Engineer: The target is a DUF2185 domain-containing protein from Ruminococcus.

Target sequence: MKNTFPFADSPDVAVFTCCHITDEGEPVLYVSHDDDGYWQFLCGGHHSNEDARLVSLQYIYKLDNTVGETAELGDGQSAERSAVGEKWVVL

Starting minibinder: RPNLFEPIQISKNIKLIGMARQDGNLYMLYRDRGERYLAELKPDGTVLMHDGDKPLSASPGIPASEEEKKVVLKILEKIEALQ

Predicted starting complex, target first:
Amino acid sequence: MKNTFPFADSPDVAVFTCCHITDEGEPVLYVSHDDDGYWQFLCGGHHSNEDARLVSLQYIYKLDNTVGETAELGDGQSAERSAVGEKWVVL
Amino acid sequence: RPNLFEPIQISKNIKLIGMARQDGNLYMLYRDRGERYLAELKPDGTVLMHDGDKPLSASPGIPASEEEKKVVLKILEKIEALQ
């Protein structure tokens, strides 16, 4: 049995995240799929442009595969949760 | 509520999808006439192009063509004008 990647996008596509996740171990609590089809995976705090980091989608999925629950977000949708393990709320 | 980056229409055919600064380099993810491009701008002004579908650490960039350099410059000028 072969598992499929839950996102329609290639695991190798570039996505945005924040340094709080990559460098400081914060959990992914906010996910956005924009009108152009790119993704952001962010912690629950406030951000500025200086916080932006570019990683592969696979990097995020390996970090926390529960982000896969957001794979169905369409262009222009976002979702948030209060903690890892809690339900994603589409915004 | 993230405020990392909102896409910016640069011109009719060019849209800046996002930017990130890493290790002194500026990375720009943009679409030009529907195709995605990932550009790396070094502090010395060198522009390298990467495959927009791959992580930066997985492949080296290649020198940008003259056309690609013009696009990157246009993006930079637009960003400066918005500040």
């Amino acid at each position: 049995m072969k598992n499929t990647f839950p996102f329609a996008d290639s695991p190798d596509v570039a996505v945005f995240t924040c340094c709080h996740i990559t460098d400081e171990g914060e959990p992914v609590l906010y996910v956005s799929h924009d009108d152009d089809g790119y993704w952001q995976f962010l912690c629950g705090g406030h951000h500025s442009n200086e916080d932006a980091r570019l990683v592969s989608l696979q990097y995020i999925y390996k970090l926390d595969n529960t982000v896969g629950e957001t794979a169905e977000l369409g262009d222009g949708q976002s979702a948030e949760r209060s903690a890892v393990g809690e339900k994603w709320v589409v915004l | 509520r993230p405020n990392l980056f909102e896409p910016i229409q640069i011109s009719k055919n060019i849209k800046l999808i996002g930017m990130a600064r890493q290790d002194g380099n500026l990375y720009m993810l943009y679409r030009d006439r529907g195709e995605r491009y990932l550009a790396e701008l070094k502090p010395d002004g060198t522009v390298l192009m990467h495959d927009g579908d791959k992580p930066l650490s997985a492949s080296p960039g290649i020198p940008a063509s003259e056309e690609e350099k013009k696009v990157v410059l246009k993006i930079l000028e637009k960003i400066e004008a918005l500040q």

Analyst: All structures and binding effects here are model predictions, not experimental findings.

Engineer: Should I expect L4Y in the binder to leave binding intact, or alter it?

Analyst: Expect it to stay intact. This loop leucine packs against target L42, H47, D51 and A52. Tyrosine lies against target Y30 instead, while binder F5 picks up target Q40 and L42, perhaps compensating. The starting design remains the parent, on which the next change is made.

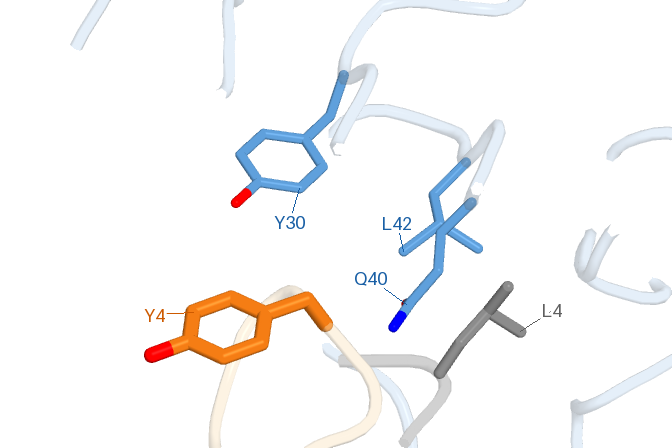
L4Y near target Y30, Q40 and L42, with the old binder overlaid on the new pose, the old side chain gray, the new orange and target residues blue. The close-ups each come from a single predicted structure, whose polar contacts are dashed; the description keeps to bonds found in a majority of the models.

Engineer: Is the M19Y variant predicted to bind more strongly?

Analyst: Yes, it appears to. Methionine, on the binder's second strand, only grazes target F16 and A52. Tyrosine packs against target N49 and hydrogen-bonds to it, which probably explains the gain. M19Y is carried forward.

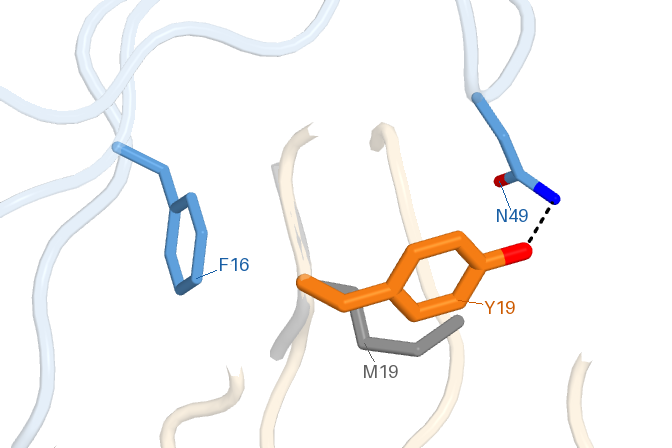
M19Y with target F16 and N49.

Engineer: Does P2F+R31H bring stronger binding than the parent's?

Analyst: No, predicted binding weakens. In the loop, phenylalanine keeps proline's contact with target Y30 and adds G44. On the third strand, histidine touches target D36 but lacks arginine's salt bridge and hydrogen bond to its backbone. Losing that charge pairing is a plausible cause, though neither change is tested alone.

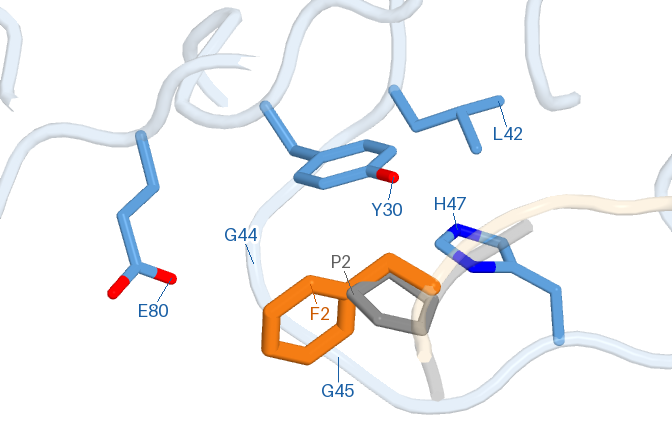
P2F with nearby target residues, including Y30, G44 and H47.

Engineer: Would G18F leave binding as it is?

Analyst: It is predicted to make it worse. Glycine on the second strand hardly reaches target F16, whereas phenylalanine packs against F16 and A52. However, binder L4, F5 and A20 lose contact with target D51, F16 and R53, respectively, suggesting that the ring crowds its neighbours.

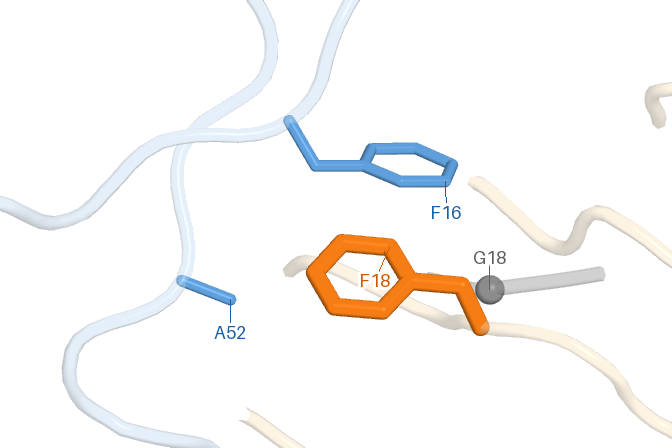
G18F with target F16 and A52.

Engineer: Is F5Y+R21I predicted to bind more strongly?

Analyst: No, it appears to bind more weakly. At binder loop position 5, tyrosine keeps target F16 and A52 but loses N49. Binder position 21, on the second strand, only brushes target A52 and R53 with either side chain. The added hydroxyl may fit poorly, but this round cannot separate the changes.

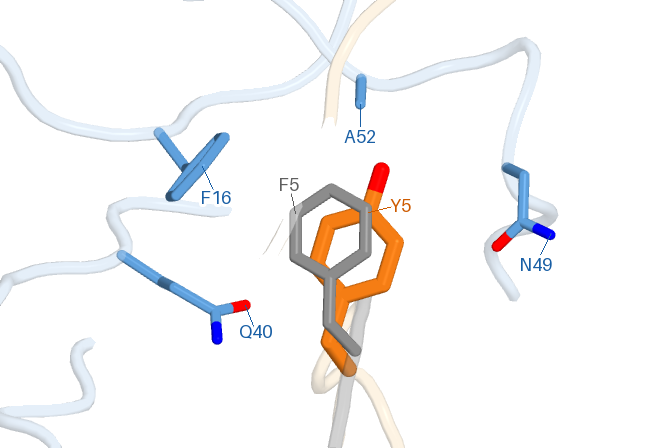
F5Y with target F16, Q40, N49 and A52.

Engineer: Does L38F+D53L improve on the parent?

Analyst: No, modelled binding weakens. Binder position 38, on the fourth strand, switches from target L54 to Y38, and binder loop position 53 loses its backbone hydrogen bond with target V13. Target D36 also loses its salt bridge with binder K15 and its hydrogen bond from binder R31. Either change could be behind these polar losses.

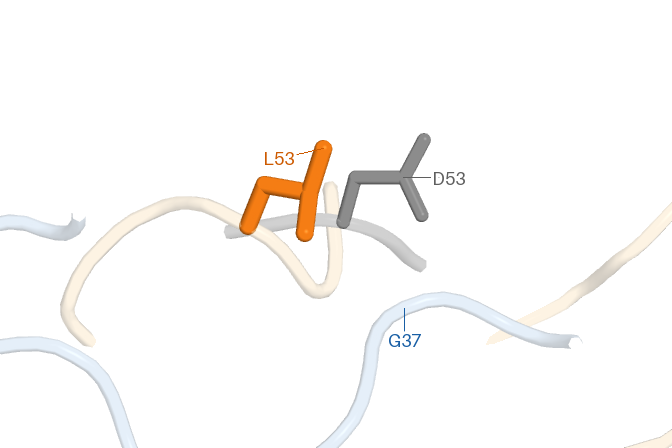
D53L near target G37, with the old binder overlaid on the new pose.

Engineer: Should I expect I62S to affect binding?

Analyst: No, it should leave binding intact, by the prediction. Neither isoleucine nor serine makes lasting contact with the target from this loop. Binder R36 gains packing against target Y38 without evident benefit, and the parent stays.

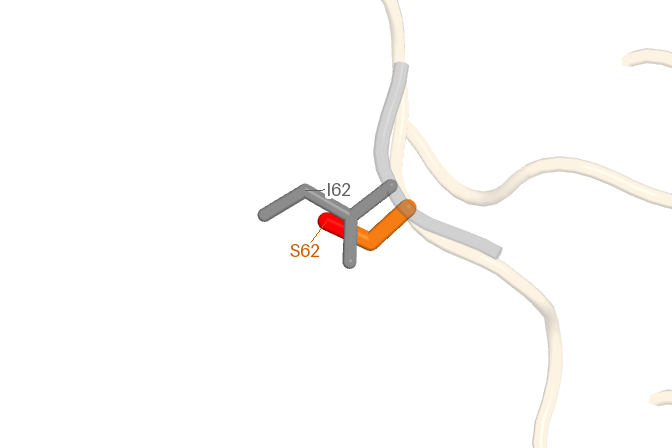
I62S, with no target residue close enough to draw.

Engineer: Is the K54S variant predicted to bind more tightly?

Analyst: No, it appears comparable. The loop lysine skims target D12, V13 and A14, while serine rests against target S56. Nearby gains and losses may cancel: binder P55 picks up target L54 as binder L56 lets go of it. The change is not kept.

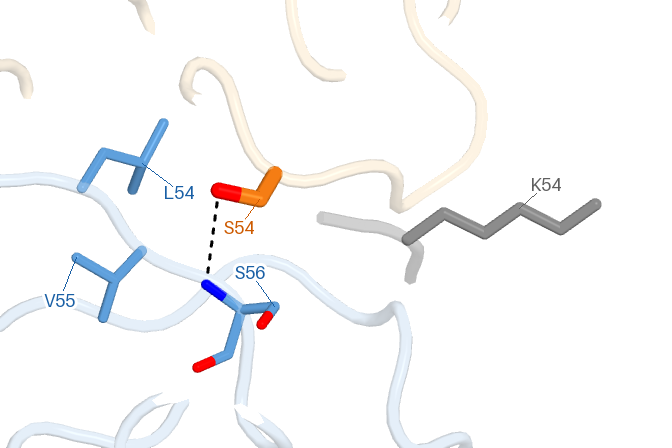
K54S near target L54, V55 and S56, with the old binder overlaid on the new pose.

Engineer: Does K54F, at the same position, strengthen binding?

Analyst: No, computed binding about matches the parent's. The ring finds hydrophobic partners in target L54 and V55, which lysine lacks, but binder L56 again loses target L54, and binder D53 loses packing against target V13. This looks like another even trade, so lysine stays.

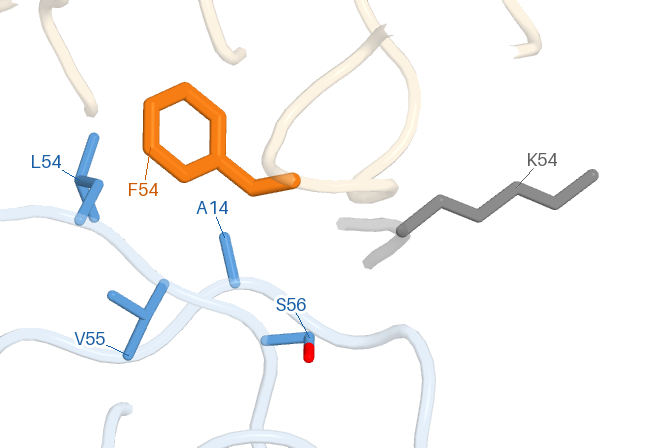
K54F near target A14, L54, V55 and S56, with the old binder overlaid on the new pose.

Engineer: Should I expect I17D to preserve binding, or shift it?

Analyst: Expect a shift for the worse. Isoleucine on the second strand lies against target D36 and Y38, with a backbone hydrogen bond to the latter. Aspartate gives up these contacts and puts a negative charge beside target D36, so repulsion probably compounds the lost packing.

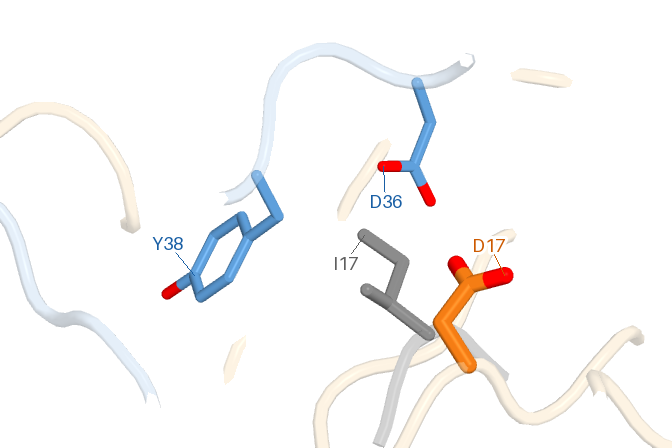
I17D with target D36 and Y38.

Engineer: Is L4S predicted to bind the target more strongly?

Analyst: Yes, it appears stronger. Serine sits against target Y30, giving up leucine's packing and backbone hydrogen bond to target Q40. Binder F5 now makes that bond and occupies leucine's former patch, while binder N3 gains a backbone hydrogen bond to target H47. L4Y causes a similar shift without a gain, so a small residue may let the loop settle better. L4S joins the parent.

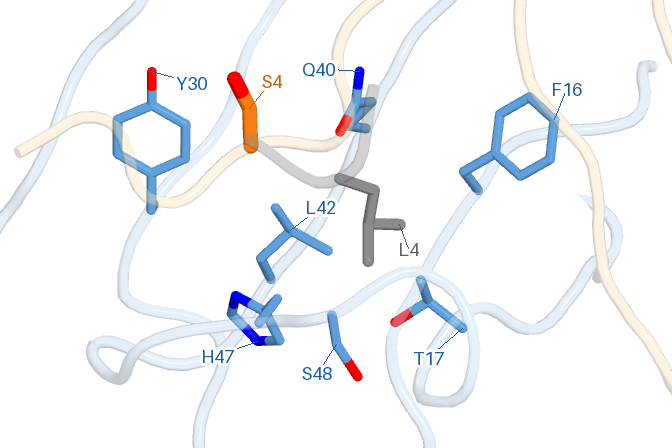
L4S with surrounding target residues, including Y30, Q40, L42 and H47.

Engineer: Does F5N give stronger binding than this new parent?

Analyst: No, predicted binding is far weaker. Phenylalanine nestles among target Q40, L42, H47, S48, N49, D51 and A52, whereas asparagine offers only a hydrogen bond to Q40. Binder N3 and S4 also lose hold of target Y30. The large hydrophobic ring seems to anchor the whole loop.

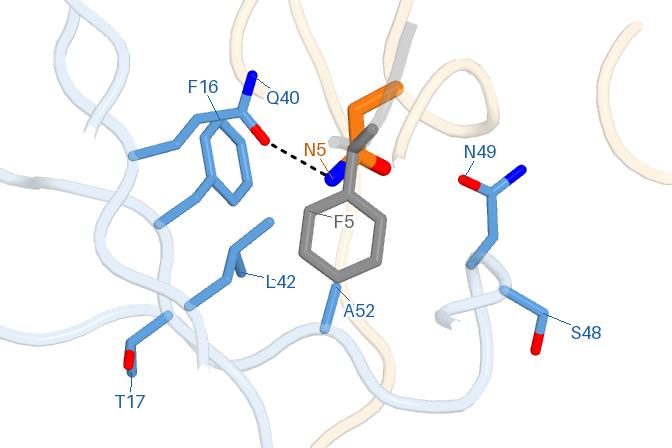
F5N with surrounding target residues, including Q40, L42, N49 and A52.

Engineer: Would R1N leave binding intact, or alter it?

Analyst: Leave it intact, according to the model. At the binder's tip, arginine only grazes target H46, and asparagine only grazes target L91, so little seems to be at stake. The parent keeps arginine.

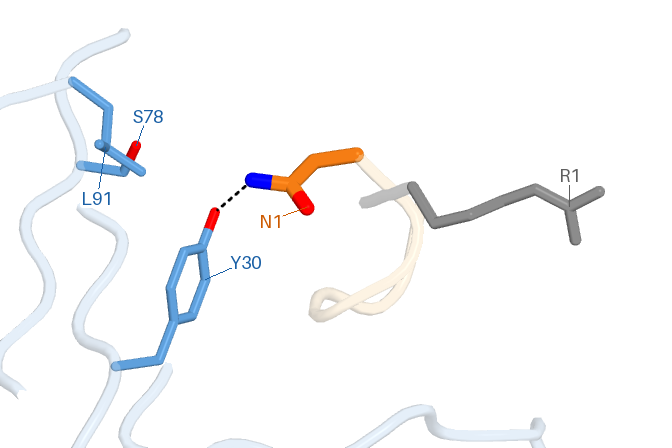
R1N near target Y30, S78 and L91, with the old binder overlaid on the new pose.

Engineer: Is the N3M+P55H variant predicted to bind more strongly?

Analyst: Yes, it appears to. Both changes are in loops. Methionine retains the backbone hydrogen bond to target H47. Where proline simply rests against target D12, histidine forms a backbone-to-backbone hydrogen bond with it, packs against target A14, L54, V55 and S56, and hydrogen-bonds to the L54 backbone. Those contacts suggest histidine contributes, but neither change is isolated. Both are kept.

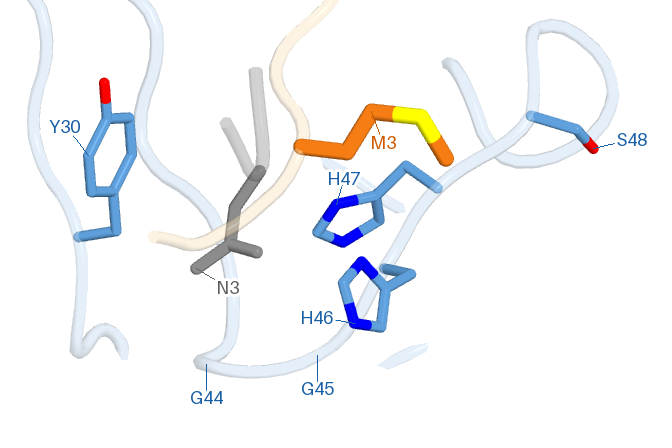
N3M with target Y30 and the loop from G44 to S48.

Engineer: With histidine next door, does K54S strengthen binding?

Analyst: No, predicted binding again about matches the parent's. Lysine and serine alike barely reach target D12, V13 and A14. Binder R36 gains a hydrogen bond to the backbone of target D36, to no clear advantage, and lysine stays.

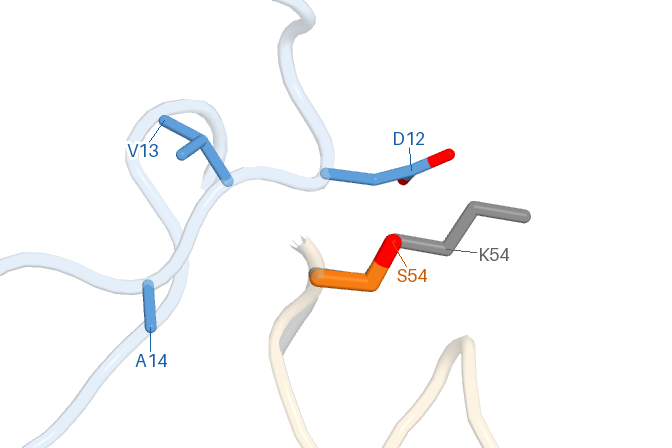
K54S with target D12, V13 and A14.

Engineer: Should I expect L56P to leave binding intact, or shift it?

Analyst: Expect a shift for the better. In this parent, the loop leucine has no stable contact with the target. Proline packs against target L54, and binder Y27 joins it there. Proline's restricted backbone may hold the loop against this hydrophobic side chain. L56P is kept.

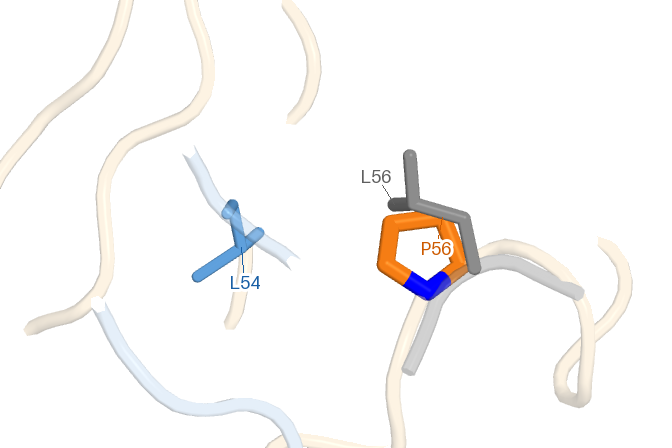
L56P with target L54.

Engineer: Which design comes out best overall?

Analyst: The one carrying N3M+L4S+M19Y+P55H+L56P. It is predicted to bind far better than the start, and its interface is modelled with confidence.

Final sequence: RPMSFEPIQISKNIKLIGYARQDGNLYMLYRDRGERYLAELKPDGTVLMHDGDKHPSASPGIPASEEEKKVVLKILEKIEALQ

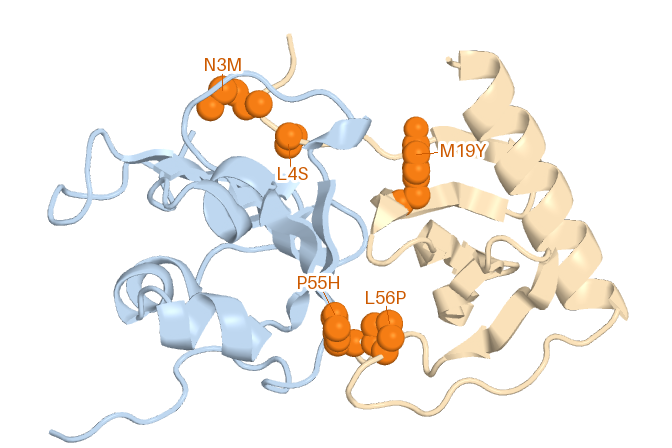
The final complex, with the target pale blue, the binder pale orange and side chains that differ from the start as orange spheres.

Engineer: What does this target want from a binder?

Analyst: The predictions favor phenylalanine at binder position 5, seated against target Q40, L42, H47 and A52, with a small residue such as serine before it. They favor tyrosine at binder position 19 against target N49, and hydrophobic binder I17 against target Y38. The acidic target D36 pairs with positive side chains, here binder K15 and R31.

Around target L54, they favor packing from binder Y27, L38, H55 and P56, although H55 is supported only together with binder M3. Binder positions 1, 54 and 62 tolerate the substitutions tried.

They argue against a negative charge beside target D36, a bulky ring in place of binder G18 and, above all, a small polar replacement for binder F5.